# Antibody Fv edits against a DUF1902 domain-containing protein

The target is a bacterial DUF1902 domain-containing protein: MNEVLFIRAEWDDEANVWVATSDDVPGLATEADSMEELSAKLRIMVPELLDANGYPDGVDVPYELLARKFFVAQRNAA

The starting Fv, with heavy (HC) and light (LC) chains each numbered sequentially: VH: QVQLQQSRAELARPGASVKMSCKASGYTFTKFIMQWVKQRPGQALEWIGYIIIGNGNTKNNQKFKDKATLTADKSSSTAYMQLSSLTSDDSAVYYCARQDGTLAYWGQGTTLTVSS VL: DIVLTQSPAILSVTPGDSVSLSCRASQSVGSYLHWYQQRSHESPRLLITYASNLASGIPSRFSGNGSGTDFTLNINSVETEDFGMYFCQQSKSPPITFGGGTKLEIK

Backbone model:
């Protein structure tokens, strides 16, 4: 059975960073300036947290990083 | 800039309870996890537990299961730790720390003194 | 629980010396070992992540190496601001645990 873990990346306008969280990886919360940096951090952190949560050793676990950023198209009022 | 401002030093009697705070700023409080750590004078740091701010779920070190209760108030961006049934062994500095893989961002610490 | 044993307990040096601090784990932690500095009356400061990665804002005179059970923090040319306590921490297995520390003091 192939189960893919889902990790959300959301842009934080206040801090100007991408923030990654996951309902599938308990304890995951991290930030980075770019998606490239975020992906690199997750390659280390996801295995760490899976181990801490008792996930079986020696099993490769696929995960998906989905990015979401909201925009508002402002219409010229003046 | 991530900042964690902890409440002032506490003096308490054995058997009492105290509730200390950790006010966060410079990031989206509800998206992160807050860790709590104990340090007795001249001793190693001890992990107490964490709270997932977004949903309120906690995980405590078994040693602190009946000692420490972790909560948060999302509207004030403040995490809390309540210590109950205080003894002299609870005299320590308590830190909050925001997790980012590791414990990268620390509060200044709250000193608790339990006088017998 | 994974026990982290740091040695020496106290290391007395003159500014400009280079030093190595040891941390040994009671069982393998892979590379999930981190180093912190704590100056007197201050909170801990993150130095090294995942055995060897320099944390943001940390001077390059700090470095780390090791894996499994045997880890080293290196400080090249100690400066006066470097005196204080140094702790290792593992994140491989709950509960997370810390070493007892090495005090770096002026000779």
């Amino acid at each position: 059975m192939n189960e893919v873990l889902f990790i959300r990346a959301e842009w934080d306008d206040e801090a100007n960073v991408w923030v990654a969280t996951s309902d599938d990886v308990p304890g995951l919360a991290t930030e980075a300036d770019s998606m490239e940096e975020l992906s690199a951090k997750l390659r280390i952190m996801v295995p760490e947290l899976l181990d801490a949560n008792g996930y079986p050793d020696g099993v490769d676990v696929p995960y998906e990083l989905l990015a979401r950023k909201f925009f508002v198209a402002q219409r010229n009022a003046a | 800039q991530v900042q964690l401002q902890q409440s002032r030093a506490e003096l308490a009697r054995p058997g009492a309870s105290v509730k200390m705070s950790c006010k966060a700023s410079g990031y989206t409080f509800t998206k992160f996890i807050m860790q709590w750590v104990k340090q007795r004078p001249g001793q190693a740091l001890e992990w107490i537990g964490y709270i997932i701010i977004g949903n309120g779920n906690t995980k405590n070190n078994q040693k602190f299961k009946d000692k420490a209760t972790l909560t948060a108030d999302k509207s004030s961006s403040t995490a809390y730790m309540q210590l109950s049934s205080l003894t002299s062994d609870d005299s320590a500095v308590y830190y909050c720390a925001r997790q980012d893989g590791t414990l990268a961002y620390w509060g200044q610490g709250t000193t608790l003194t339990v006088s017998s | 629980d994974i026990v982290l044993t740091q040695s020496p307990a106290i290391l007395s040096v003159t500014p400009g010396d280079s030093v190595s601090l040891s941390c040994r784990a009671s069982q393998s932690v892979g590379s999930y070992l981190h180093w912190y500095q704590q100056r007197s009356h201050e909170s801990p400061r993150l130095l090294i992540t995942y055995a060897s990665n320099l944390a943001s804002g940390i001077p390059s005179r700090f470095s780390g190496n090791g894996s499994g059970t045997d880890f080293t923090l290196n400080i090249n040319s100690v400066e006066t601001e470097d005196f204080g306590m140094y702790f290792c921490q593992q994140s491989k297995s709950p509960p997370i645990t810390f070493g007892g520390g090495t005090k770096l003091e002026i000779k």

All structures and binding effects described here are computed, not measured.

## HC Y27R and LC Y32T

HC Y27R with LC Y32T is computed to be unfavorable. Originally, HC Tyr27 only grazes target Asp12, Glu14 and Ala15, while LC Tyr32 rests against Glu48 of a target helix and hydrogen-bonds to its backbone. Threonine may be too short to do likewise, but the mutant cannot be placed reliably. The starting design remains the current lead.

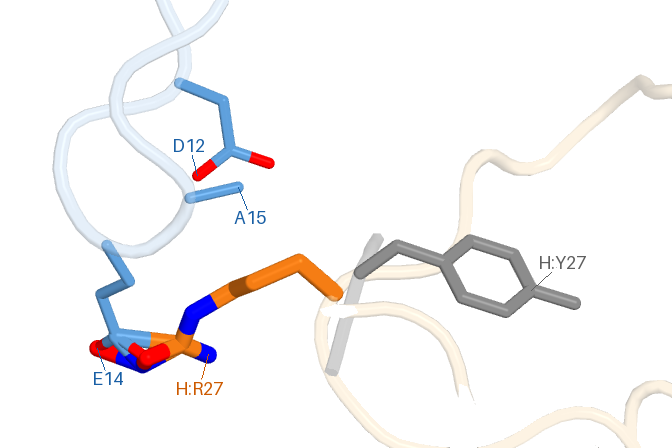
HC Y27R near target Asp12, Glu14 and Ala15, with the old side chain gray, the new one orange and target residues blue. Each close-up shows one of several predicted models, with close polar atoms joined by dashes; the text counts only contacts that most of the models share.

## HC Y27E and LC Y50R

Pairing HC Y27E with LC Y50R gives a predicted loss. LC Tyr50 lies against target Ile44 and Glu48, hydrogen-bonding to the latter. Arginine could in principle pair with that glutamate, whereas HC Glu27 might repel its acidic target neighbors. No dependable pose emerges to check either idea.

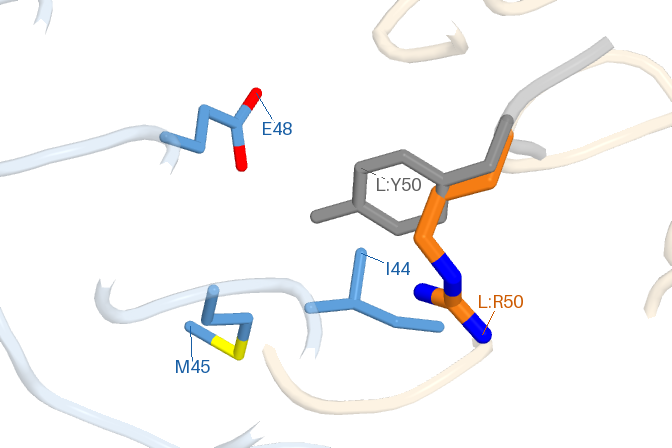
LC Y50R overlaid on the earlier pose, beside target Ile44, Met45 and Glu48.

## HC K31H and LC Y32R

HC K31H and LC Y32R together are expected to enhance affinity greatly. In CDR-H1, Lys31 forms a salt bridge with target Glu10 and touches Val19. His31 trades that bridge for hydrogen bonds to target Asp12 and Glu31, packs against Asp12 and Val19, and bonds backbone to backbone with Thr30. Its compact polar ring seems suited to these partly acidic strands.

In CDR-L1, Arg32 still leans on target Glu48, but hydrogen-bonds to the Pro47 backbone and adds a salt bridge to Asp51. LC Lys92 also gains a bridge to target Asp57, while HC Thr28 and Phe32 shed some contacts. Neither edit can be credited alone, and both enter the current lead.

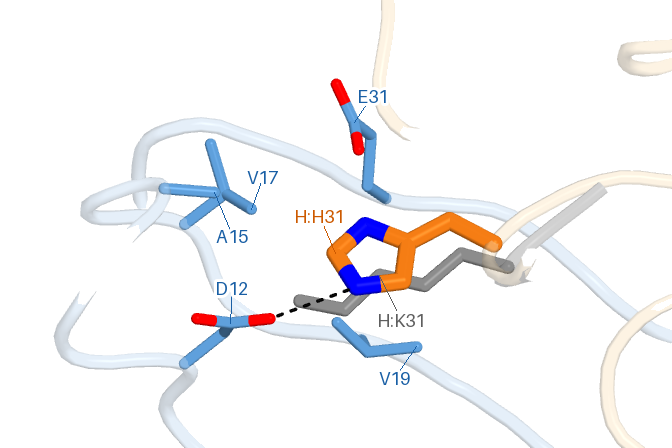
HC K31H among target Asp12, Val19 and Glu31, with the old binder overlaid on the new pose.

## HC H31F and LC R32Y

Affinity is expected to fall with HC H31F plus the reversion LC R32Y. HC Phe31 covers target Glu10, Asp12 and Val19 but lacks histidine's hydrogen bonds. LC Tyr32 offers target Asp51 a hydrogen bond in place of a salt bridge, and LC Lys92 loses its bridge to Asp57. New bonds from HC Gly26 and Thr28 apparently do not compensate.

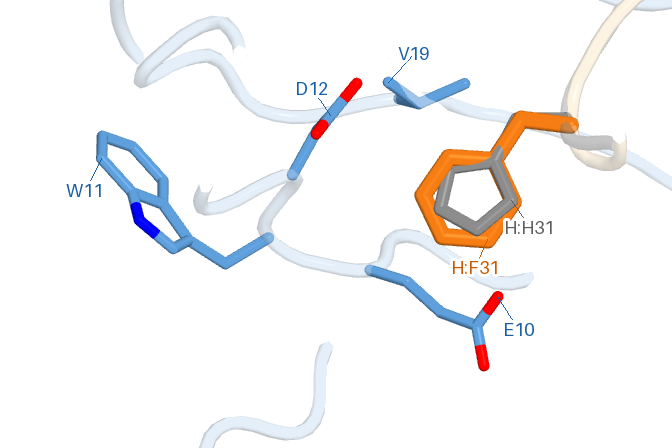
HC H31F beside target Glu10, Asp12 and Val19, with the old binder overlaid on the new pose.

## LC H34K and LC P94L

A large predicted gain follows LC H34K with LC P94L. Where LC His34 hardly reaches target Glu48, the longer, positive lysine forms a salt bridge. In CDR-L3, Leu94 keeps proline's packing on target Ala52 and adds a backbone hydrogen bond to it, plausibly because leucine has the amide hydrogen that proline lacks. LC Lys92 also bonds to the Ala52 backbone, although LC Tyr50 loses its contacts. This mutant becomes the current lead.

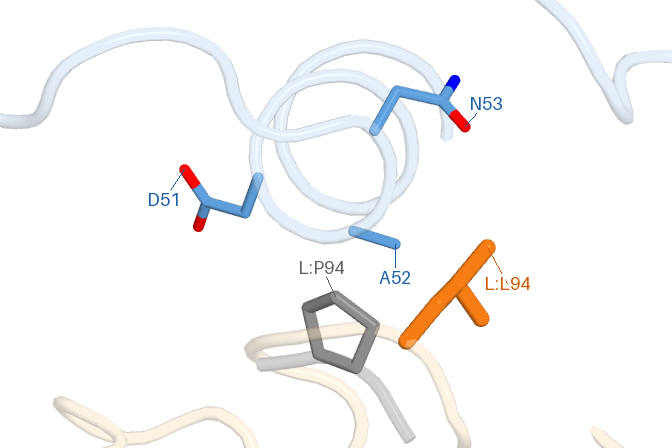
LC P94L beside target Asp51, Ala52 and Asn53.

## HC Y50K and LC K34R

HC Y50K combined with LC K34R is computed to be strongly unfavorable, with an uncertain pose. The edits replace the ring resting on target Gly27 and the lysine paired with target Glu48. Arginine preserves charge, so its bulk or the missing ring may be responsible.

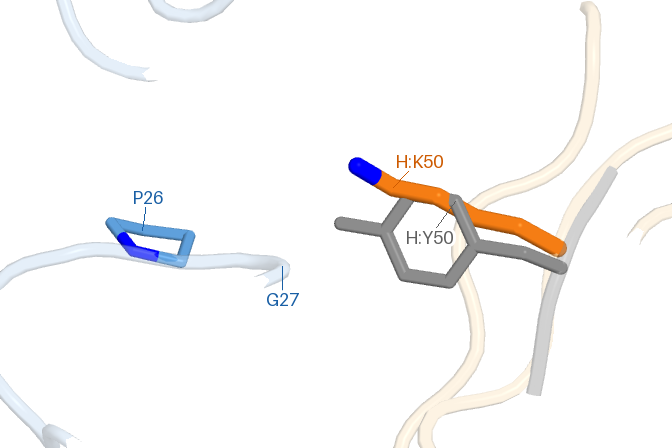
HC Y50K overlaid on the earlier pose, near target Pro26 and Gly27.

## HC H31S and LC R32Y

HC H31S alongside LC R32Y is expected to reduce affinity sharply. Serine is probably too small to span target Asp12 and Glu31 as histidine does, and tyrosine has no charge for Asp51. Without a reliable pose, these remain inferences.

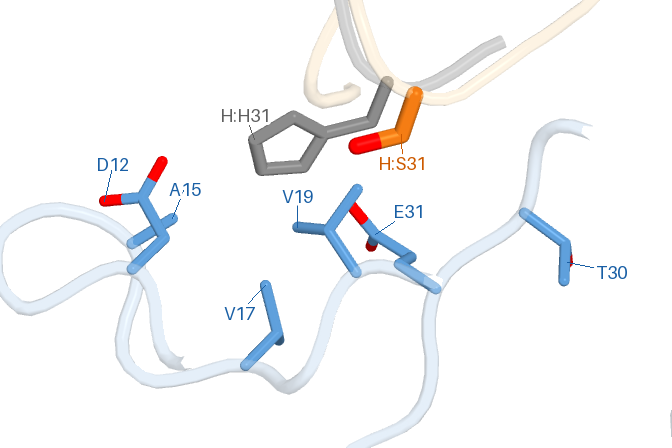
HC H31S overlaid on the earlier pose, among target Asp12, Val19, Thr30 and Glu31.

## HC F32M and HC I33L

The edits HC F32M and HC I33L bring a large predicted loss. Methionine packs on target Thr30 and Glu31 just as phenylalanine does, and leucine keeps isoleucine's contact with Gly27 but not Ala29. Such modest contact changes do not explain so large an effect.

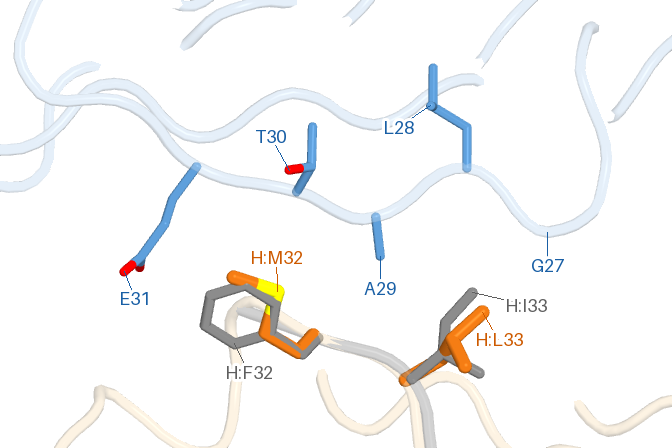
HC F32M and HC I33L along target Gly27 to Glu31.

## HC H31R and LC R32L

For HC H31R with LC R32L, the computed effect is strongly unfavorable, and the binding geometry is unresolved. Arginine complements the acids around HC His31 but may fit poorly there. Leucine cannot reproduce the side-chain bonds from LC Arg32 to target Pro47 and Asp51.

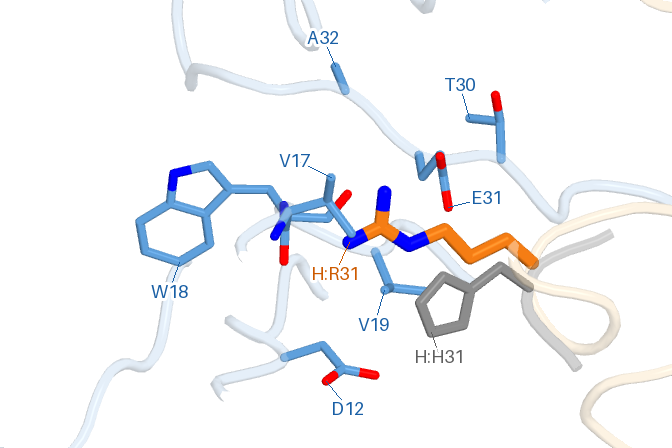
HC H31R overlaid on the earlier pose, near target Asp12, Val19 and Glu31.

## LC S91F and LC L94G

LC S91F plus LC L94G is expected to reduce affinity substantially. LC Phe91 packs on target Glu48 without serine's hydrogen bond, and LC Gly94 loses both the packing and the backbone bond to Ala52. The pose shifts, and LC Arg32 lets go of target Pro47 and Glu48. Added bulk at one position and flexibility at the other may unseat the loop.

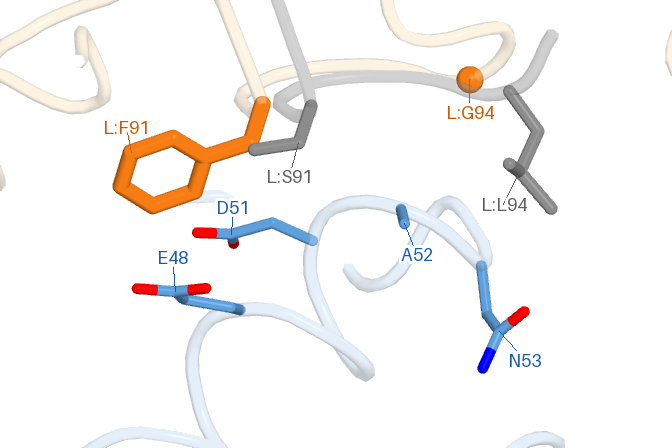
LC S91F and LC L94G beside target Glu48, Asp51, Ala52 and Asn53.

## HC D100E and LC K34Y

HC D100E and LC K34Y produce a large predicted loss. In CDR-H3, Glu100 retains aspartate's hydrogen bond to target Thr30 and salt bridge to Lys41. LC Tyr34 exchanges the salt bridge with target Glu48 for a neutral hydrogen bond, and LC Arg32 loses its Pro47 bond, though LC Tyr50 regains Glu48. The missing charge is a likely cause, but the longer glutamate could contribute.

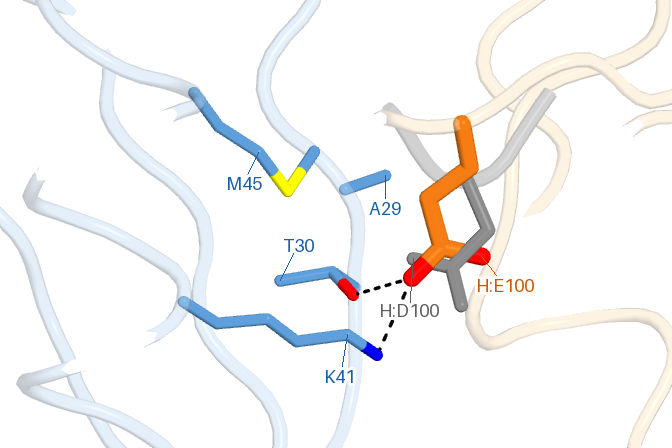
HC D100E near target Ala29, Thr30, Lys41 and Met45.

## LC S91T and LC L94K

LC S91T with LC L94K is computed to be unfavorable. Threonine preserves serine's contacts with target Glu48. Lysine still packs on target Ala52 but swaps the backbone bond there for a hydrogen bond to Asn53, possibly a poor exchange.

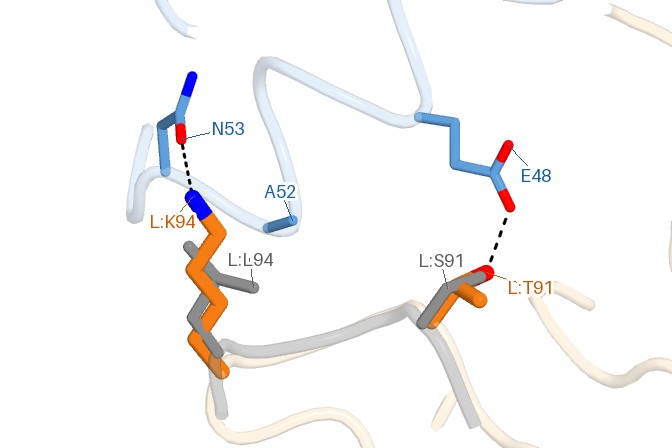
LC S91T and LC L94K beside target Glu48, Ala52 and Asn53.

## HC I33A and LC L94A

HC I33A and LC L94A leave predicted affinity essentially unchanged. HC Ala33 withdraws from target Gly27 and Ala29, which HC Ile52 now covers. LC Ala94 loses leucine's packing but keeps the backbone bond to target Ala52, suggesting that this bond matters more than side-chain size. The current lead is retained.

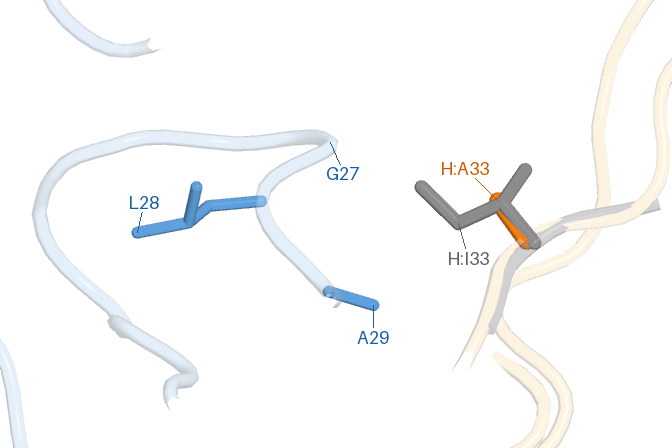
HC I33A beside target Gly27, Leu28 and Ala29.

## LC R32I and LC K92N

A steep predicted loss accompanies LC R32I and LC K92N. Both original side chains form salt bridges with target Asp51, and the lysine also reaches Asp57. Neutral replacements presumably leave these acids unpartnered, although the mutant has no trustworthy pose.

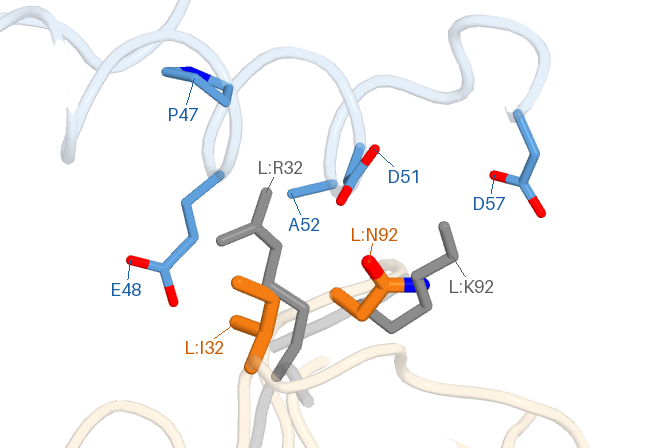
LC R32I and LC K92N overlaid on the earlier pose, near target Glu48, Asp51 and Asp57.

## HC F32N and LC S91R

HC F32N with LC S91R is expected to reduce affinity markedly, and its placement is uncertain. Asparagine removes the ring lying on target Thr30 and Glu31. Arginine, despite its complementary charge, may crowd the space where serine meets target Glu48.

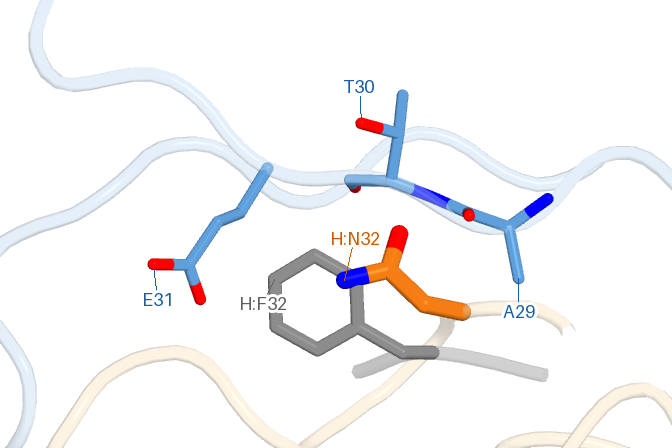
HC F32N overlaid on the earlier pose, beside target Ala29, Thr30 and Glu31.

## What the target wants from a binder

The best design carries HC K31H and LC Y32R, H34K and P94L, with a confidently modelled interface and a large predicted gain over the start.

Its sequence is: VH: QVQLQQSRAELARPGASVKMSCKASGYTFTHFIMQWVKQRPGQALEWIGYIIIGNGNTKNNQKFKDKATLTADKSSSTAYMQLSSLTSDDSAVYYCARQDGTLAYWGQGTTLTVSS VL: DIVLTQSPAILSVTPGDSVSLSCRASQSVGSRLKWYQQRSHESPRLLITYASNLASGIPSRFSGNGSGTDFTLNINSVETEDFGMYFCQQSKSLPITFGGGTKLEIK

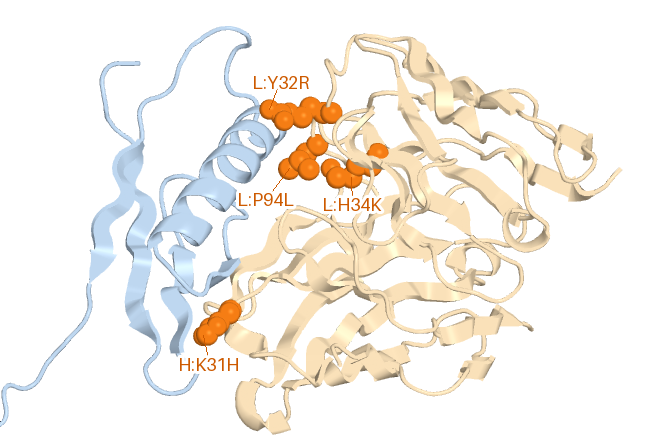
The final complex, with the target pale blue, the binder pale orange and side chains differing from the start as orange spheres.

The predictions favor positive light-chain residues facing the target's acids: LC Arg32 at Asp51, LC Lys34 at Glu48, and LC Lys92 at Asp51 and Asp57. They also favor a small hydroxyl side chain at LC Ser91, and leucine or alanine at LC position 94 with a backbone bond to target Ala52.

On the heavy chain, they favor His31 linking target Asp12 and Glu31, aromatic Phe32 and Tyr50 over target Thr30 and Gly27 respectively, and acidic Asp100 opposite target Lys41. HC position 33 appears to tolerate alanine.

Because the edits come in pairs, individual roles remain inferred. The predictions argue against neutralizing the light-chain charges, putting bulk at LC position 91 or glycine at 94, and assuming that any positive residue near an acid will help.